# Minibinder design against a conjugal transfer protein

The target was a conjugal transfer protein from Pseudomonadota.

Target sequence: MAGFDEGAEVKKSVLAILLCAALNAMAHADEPFSTKYQIVVPPAPQFTPTKVWDDGKFTYIQLRAPYHGDLPVVLEELDGGKYALVNARWDEKASCFVVPKLIDRVVLRMDEKHVEIIRS

Starting binder sequence: MKRITITLEEDENGNFNPPVEQDDPNLLFSAKSQKGLLDFKERVRKELGVDEVLIIIIPPPPQ

Backbone model:
């Protein structure tokens, strides 16, 4: 990031502020990309996502923010009743799992509770 | 790329355990958290010197 500015460099400071605002909007906001996900859960555990979306490359699974408590395991549901462990990163600031792929069926598991997320 | 697959069995309490027939001490591992599973995956990747480890979870058979 450009580190300093005075006088004619005010425009650079404004650009930096706009970039930070855009980054905050991305961390906060609903993405305008694909939101075609169905969340299937009875009953609704504390780790139920409030929103799931993707940008064509990454999948984002938003939990209640701020999230309190243990995190669920993130699994991909496969044919035959099997699951594959998903390499999901937890963004604590956003209370959001970030997955570097698109997944058709995701299951969040903690103890005996689960939430199913189906991409349509 | 060299990929190995490790199978774990889920019990009724949400623990992921090695299959009963698993006798490799490097693979005798149990966890119930995402962090524990990812840490295990990375440890095995390094110890076996492979490019990728895929963890597969199988639920218990219905009674």

All structures and binding effects described here were inferred by computation, and none was measured.

Design 1. The starting binder, as the first template, received E10Y, I56W and I57W. E10 had formed a salt bridge with target R109, I56 had rested against target K82 and A84, and I57 had packed and paired backbones with target Y83. In comparison to the template, this binder showed a loss of predicted affinity. It could not be placed reliably on the target. The lost charge or crowding by either tryptophan may have been responsible.

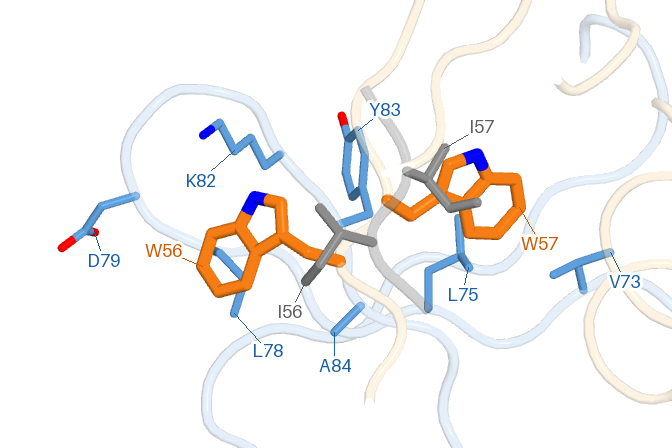
I56W and I57W are overlaid on the template's pose near target K82, Y83 and A84, with old side chains gray, new ones orange and target residues blue. Here and below, any dashes link polar atoms that lie close in one sampled model; the text counts only contacts that most of the models share.

Design 2. P60K replaced a binder loop proline that had no lasting contact with the target. With the template as the baseline, it raised predicted affinity and was carried forward. K60 lay against target E112, formed a salt bridge with it, and made a backbone hydrogen bond to target R109. Lysine probably helped by bringing a positive charge within reach of an acidic target loop.

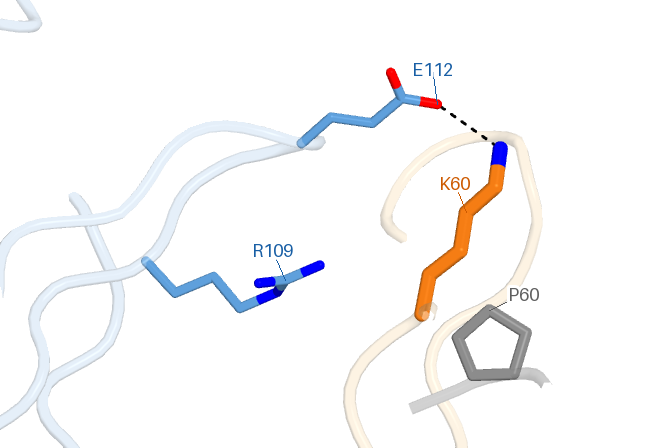
P60K is shown with target R109 and E112, the old binder overlaid on the new pose.

Design 3. K41Q removed a charge from the binder's helix, at a position with no consistent target contact. As far as predicted binding went, the mutation was neutral, and the template was retained. Q41 only grazed target L85 and N87, which suggested a peripheral site where charge mattered little.

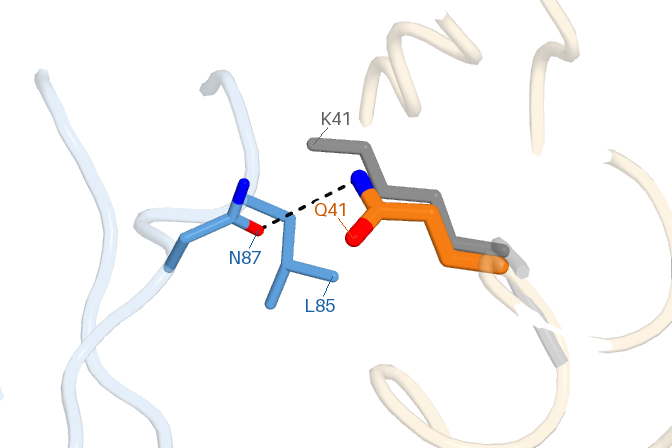
K41Q is shown with target L85 and N87.

Design 4. I56W was paired with P59E. The binder's I56 had contacted target K82 and A84, and P59, in the following loop, target Y83 and R109. The modelled interface was plausibly far less stable, and the pair was dropped. No dependable pose emerged. Both designs containing I56W had fared poorly, hinting that tryptophan was too bulky there, although it was never tested alone.

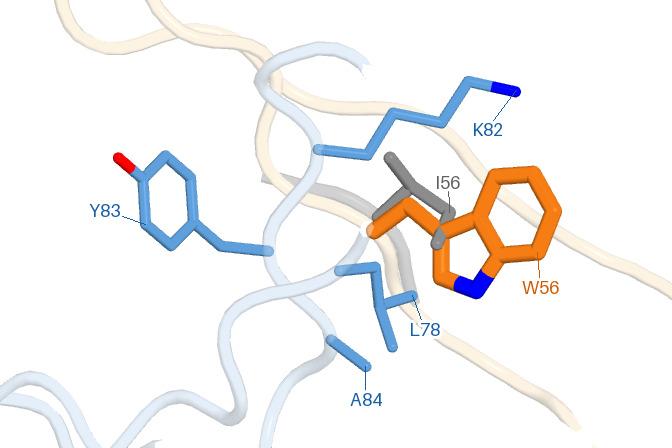
I56W is shown with target L78, K82, Y83 and A84.

Design 5. K32M and L38H altered a binder loop lysine that had formed a salt bridge with target D111 and a helix leucine that had leaned on target L85. Relative to the template, they made a poorer predicted binder and were discarded. H38 still met target L85, but M32 found no stable partner, and binder Q34 traded its contacts with target V74 for hydrogen bonds to the backbone of target R109 and D111. The missing salt bridge was one plausible cause.

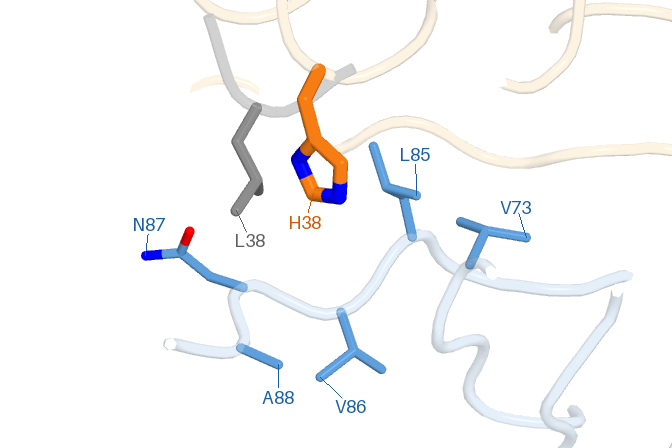
L38H is shown with target V73 and L85 through A88.

Design 6. G14N and I55W changed two binder strands. G14 had made no regular target contact, whereas I55 had engaged target L85 through both its side chain and a backbone hydrogen bond. In short, the prediction was much worse binding, and the template stayed. No bound arrangement could be trusted, but tryptophan may have been too large to let the binder and target strands pair.

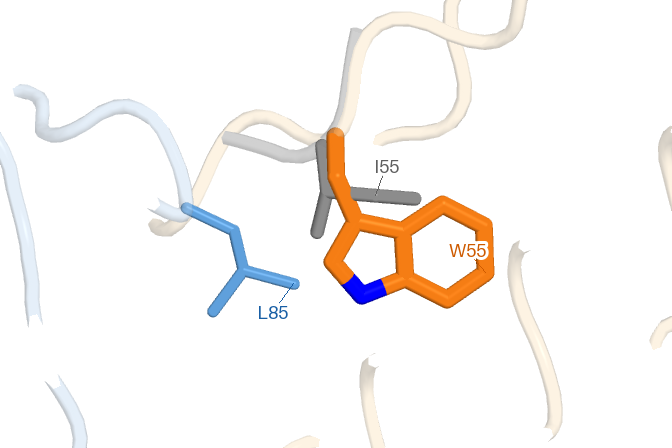
I55W is shown with target L85.

Design 7. L38V shortened the binder helix side chain that had packed against target L85. Compared with the template, this binder lost predicted affinity and was set aside. V38 only brushed target L85, V86 and N87. Valine probably lacked the reach needed here, and its branched shape also suits helices less well.

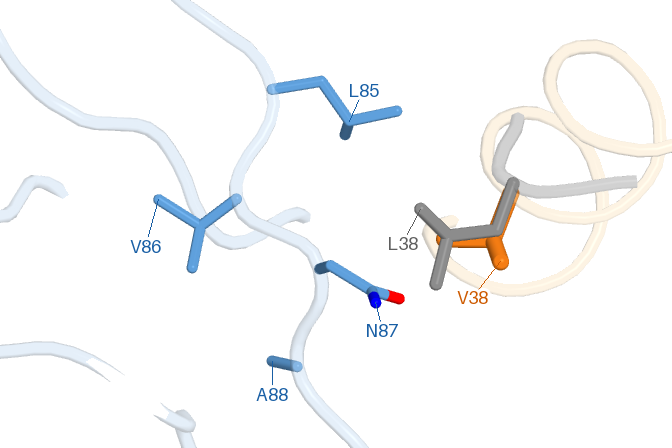
L38V is shown with target L85, V86, N87 and A88.

Design 8. K32D reversed the charge of the binder loop residue that had paired with target D111. Against the template baseline, it lowered predicted affinity and was not kept. The salt bridge disappeared, and D32 made only marginal contact with target V73. Together with design 5, this suggested that the acidic target loop favored a positive partner.

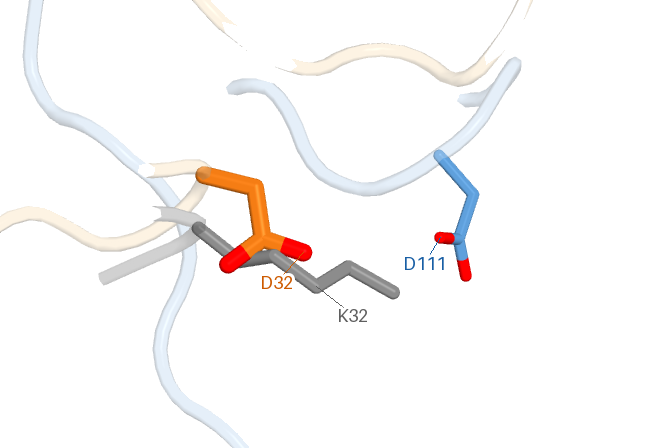
K32D is shown with target D111.

Design 9. F16Y and G36E changed a binder strand residue that had rested on target V73 and a helix glycine with no settled contact. For predicted binding the pair was neutral, leaving the template in place. Y16 still met target V73, while E36 gained no partner. The added hydroxyl and charge appeared to be tolerated without contributing.

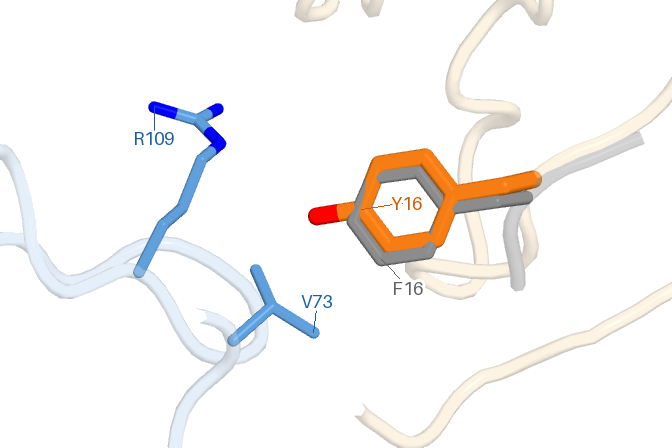
F16Y is shown with target V73 and R109.

Design 10. F16W was combined with K60M. In the binder, F16 had touched target V73, and K60 had engaged target R109 and E112. The modelled interface was plausibly less stable, so neither mutation was adopted. W16 reached both V73 and R109 on the target, but M60 kept none of the lysine's contacts. Losing the salt bridge probably outweighed any benefit from the larger ring, though the two effects were not separated.

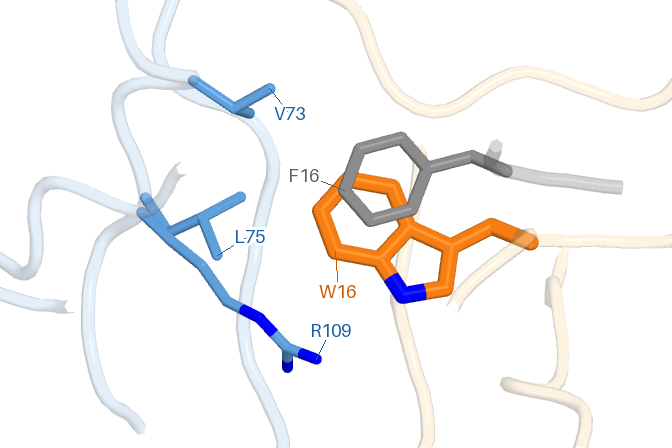
F16W is shown with target V73, L75 and R109.

Design 11. G14N, now alone, added a side chain at a binder strand position that had lacked a target partner. Relative to the template, it made a better predicted binder, which became the new template. N14 packed against target D111 and hydrogen-bonded to target E112, although some packing elsewhere lapsed, including binder F16 on target V73. A small amide seemed to suit this acidic loop, and the result pointed to I55W as the liability in design 6.

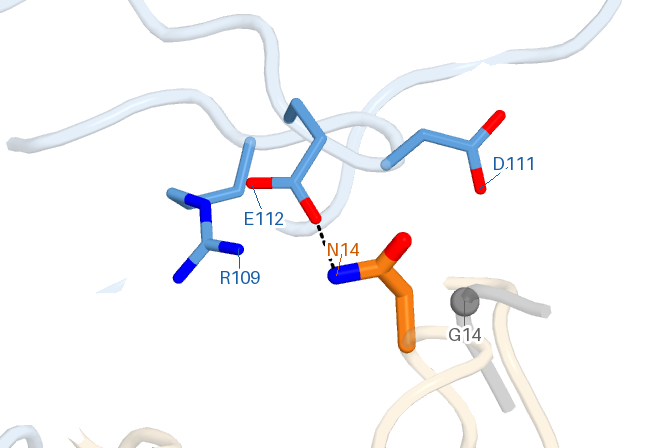
G14N is shown with target R109, D111 and E112.

Design 12. I4L, L38Q and K41Q were made together. Binder strand residue I4 had no persistent target contact, while in the helix L38 had packed against target L85 and K41 had skimmed target L85 and N87. In brief, the prediction was likely better binding, and all three entered the template. Q38 hydrogen-bonded to the backbone of target A88, L4 remained unengaged, and Q41 scarcely reached target L85. A long polar side chain finding the target backbone was the likeliest explanation, but L38Q was not isolated.

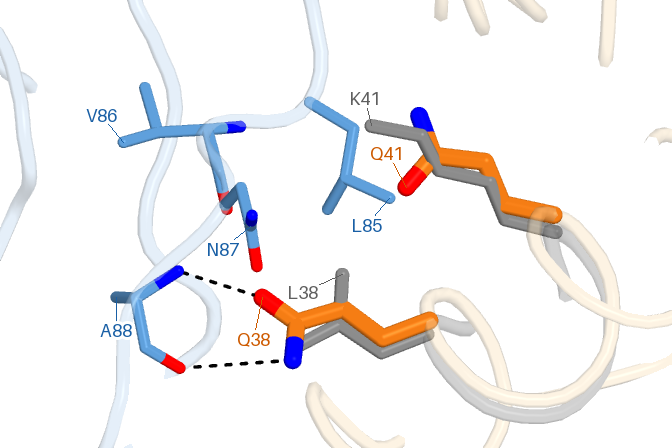
L38Q and K41Q are shown with target L85 through A88.

Design 13. F16Y was joined by P19A. Binder F16 by then only grazed target V73, and loop residue P19 had no regular contact. In comparison to the template, this binder showed a loss of predicted affinity and was dropped. Y16 lightly touched target V73 and R109, and binder N14 lost its hydrogen bond to target E112. Since F16Y had seemed harmless in an earlier template, removing the proline may have loosened the loop near N14.

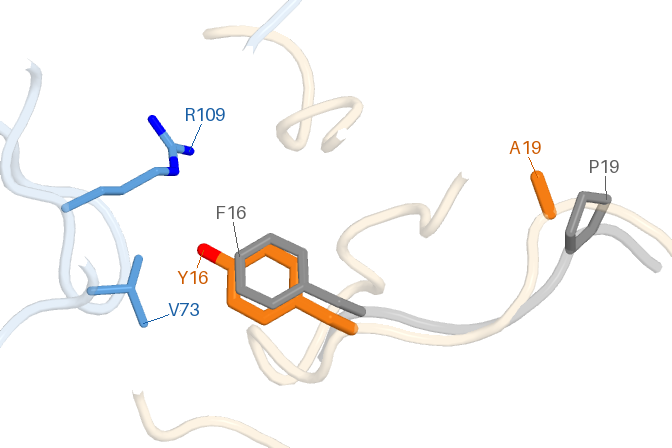
F16Y and P19A are shown with target V73 and R109.

Design 14. N14M, Q34F and I56R changed three interface residues of the binder. N14 had engaged target D111 and E112, helix residue Q34 had hydrogen-bonded to the backbone of target V74 and V86, and I56 had lain against target K82 and A84. With the template as the baseline, the mutations sharply lowered predicted affinity and were discarded. No credible pose was found. Phenylalanine cannot make glutamine's side-chain hydrogen bonds, and arginine may have been repelled by target K82, but any of the three could have contributed.

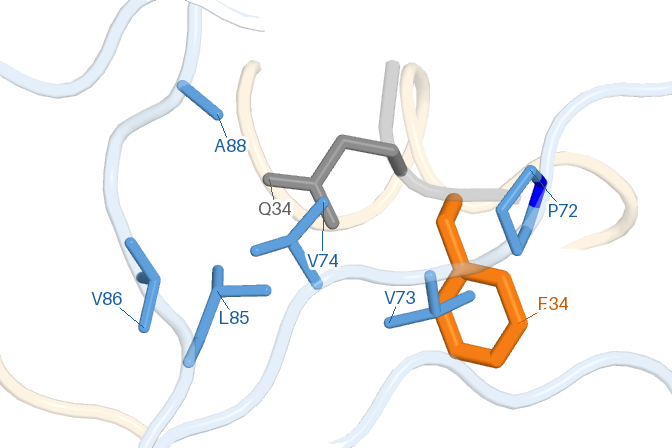
Q34F is overlaid on the template's pose near target V73, V74, L85 and V86.

Design 15. L27I and A31G altered two binder loop residues, neither in sustained contact with the target. As far as predicted binding went, the pair was beneficial and joined the template. Neither new residue engaged the target, though binder Q34 regained its packing against target V73. A loop adjustment may have reseated the helix, but the contacts did not establish that.

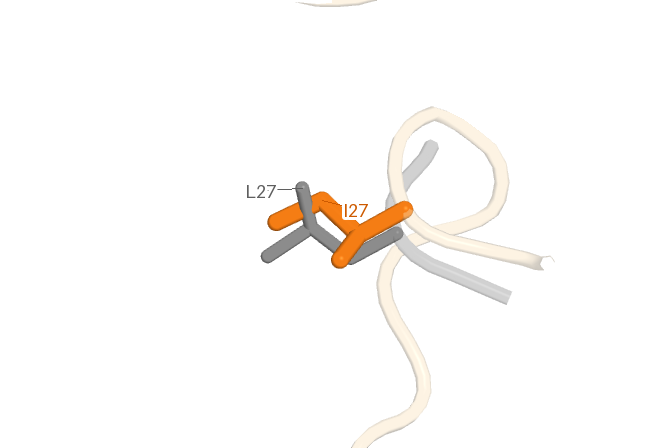
L27I is shown, with no target residue near enough to draw.

Design 16. P59V replaced the binder loop proline that had sat against target Y83. The modelled interface was plausibly as stable as before, and the template kept P59. V59 touched target Y83 and R109, and binder K60 regained packing on target E112, while binder Q34 and I58 lost theirs on target V73 and K82, respectively. These gains and losses may have cancelled.

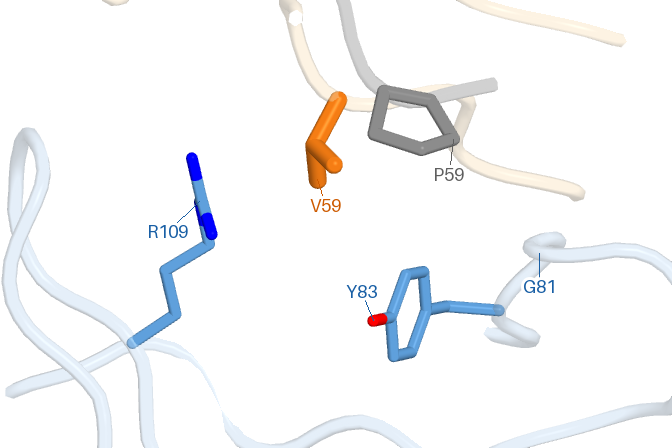
P59V is shown with target G81, Y83 and R109.

Design 17. F16S, Q34L and K60R were combined. In the binder, F16 had brushed target V73, Q34 had packed against target V73 and V74 while bonding to the target backbone, and K60 had paired with target E112. Relative to the template, they made a far poorer predicted binder and were not kept. The pose was too uncertain to assign contacts. Because arginine preserved the charge and F16 had been marginal, losing the Q34 amide was the leading suspect.

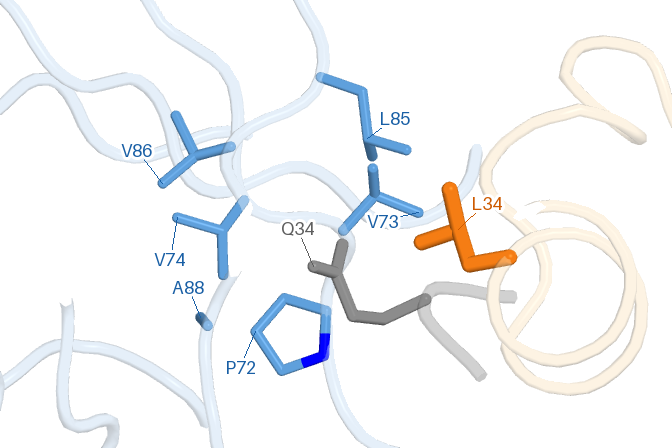
Q34L is overlaid on the template's pose near target V73, V74, L85 and V86.

Design 18. P18I and L48K changed a loop proline and a helix leucine in the binder, neither with a stable target contact. In short, the prediction was likely better binding, and both were carried forward. Neither I18 nor K48 engaged the target, so the contacts left the gain unexplained.

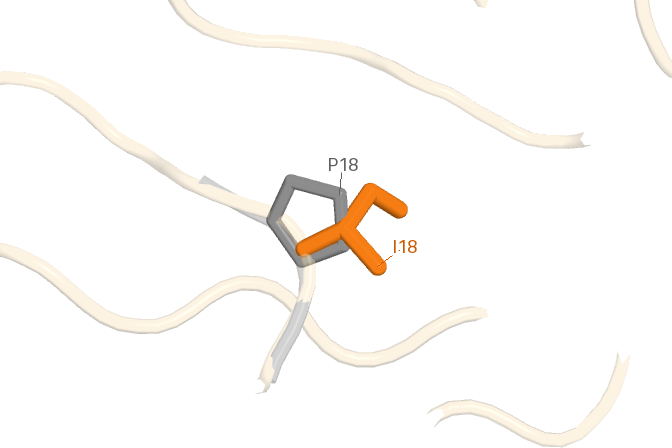
P18I is shown, with no target residue near enough to draw.

Design 18 was the best overall, with a confidently modelled interface and far better predicted binding than the start. It carried I4L, G14N, P18I, L27I, A31G, L38Q, K41Q, L48K and P60K.

Final binder sequence: MKRLTITLEEDENNNFNIPVEQDDPNILFSGKSQKGLQDFQERVRKEKGVDEVLIIIIPKPPQ

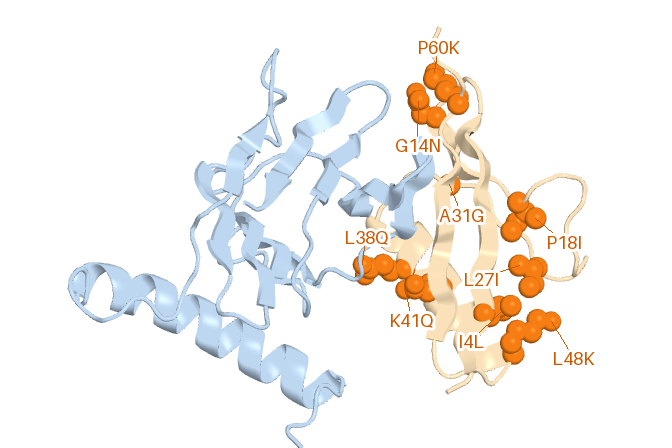
The whole final complex is shown with the target pale blue, the binder pale orange and side chains that differ from the start as orange spheres.

The predictions favored a binder strand whose I55 and I57 paired backbones with target L85 and Y83, supported by moderately sized nonpolar residues at 56, 58 and 59. In the binder's helix, they favored nonpolar L37 against target V73 and L85, with glutamines at 34 and 38 hydrogen-bonding to the target backbone. Around target R109, D111 and E112, they favored the complementary charges of binder E10, K32 and K60, respectively, plus a small amide at 14. The clearest binder changes to avoid were tryptophan at 55, aspartate at 32 and valine at 38. Tryptophan at 56 or 57, nonpolar replacements for Q34, and loss of charge at 10 or 60 also looked unfavorable, though each was tested only alongside other mutations.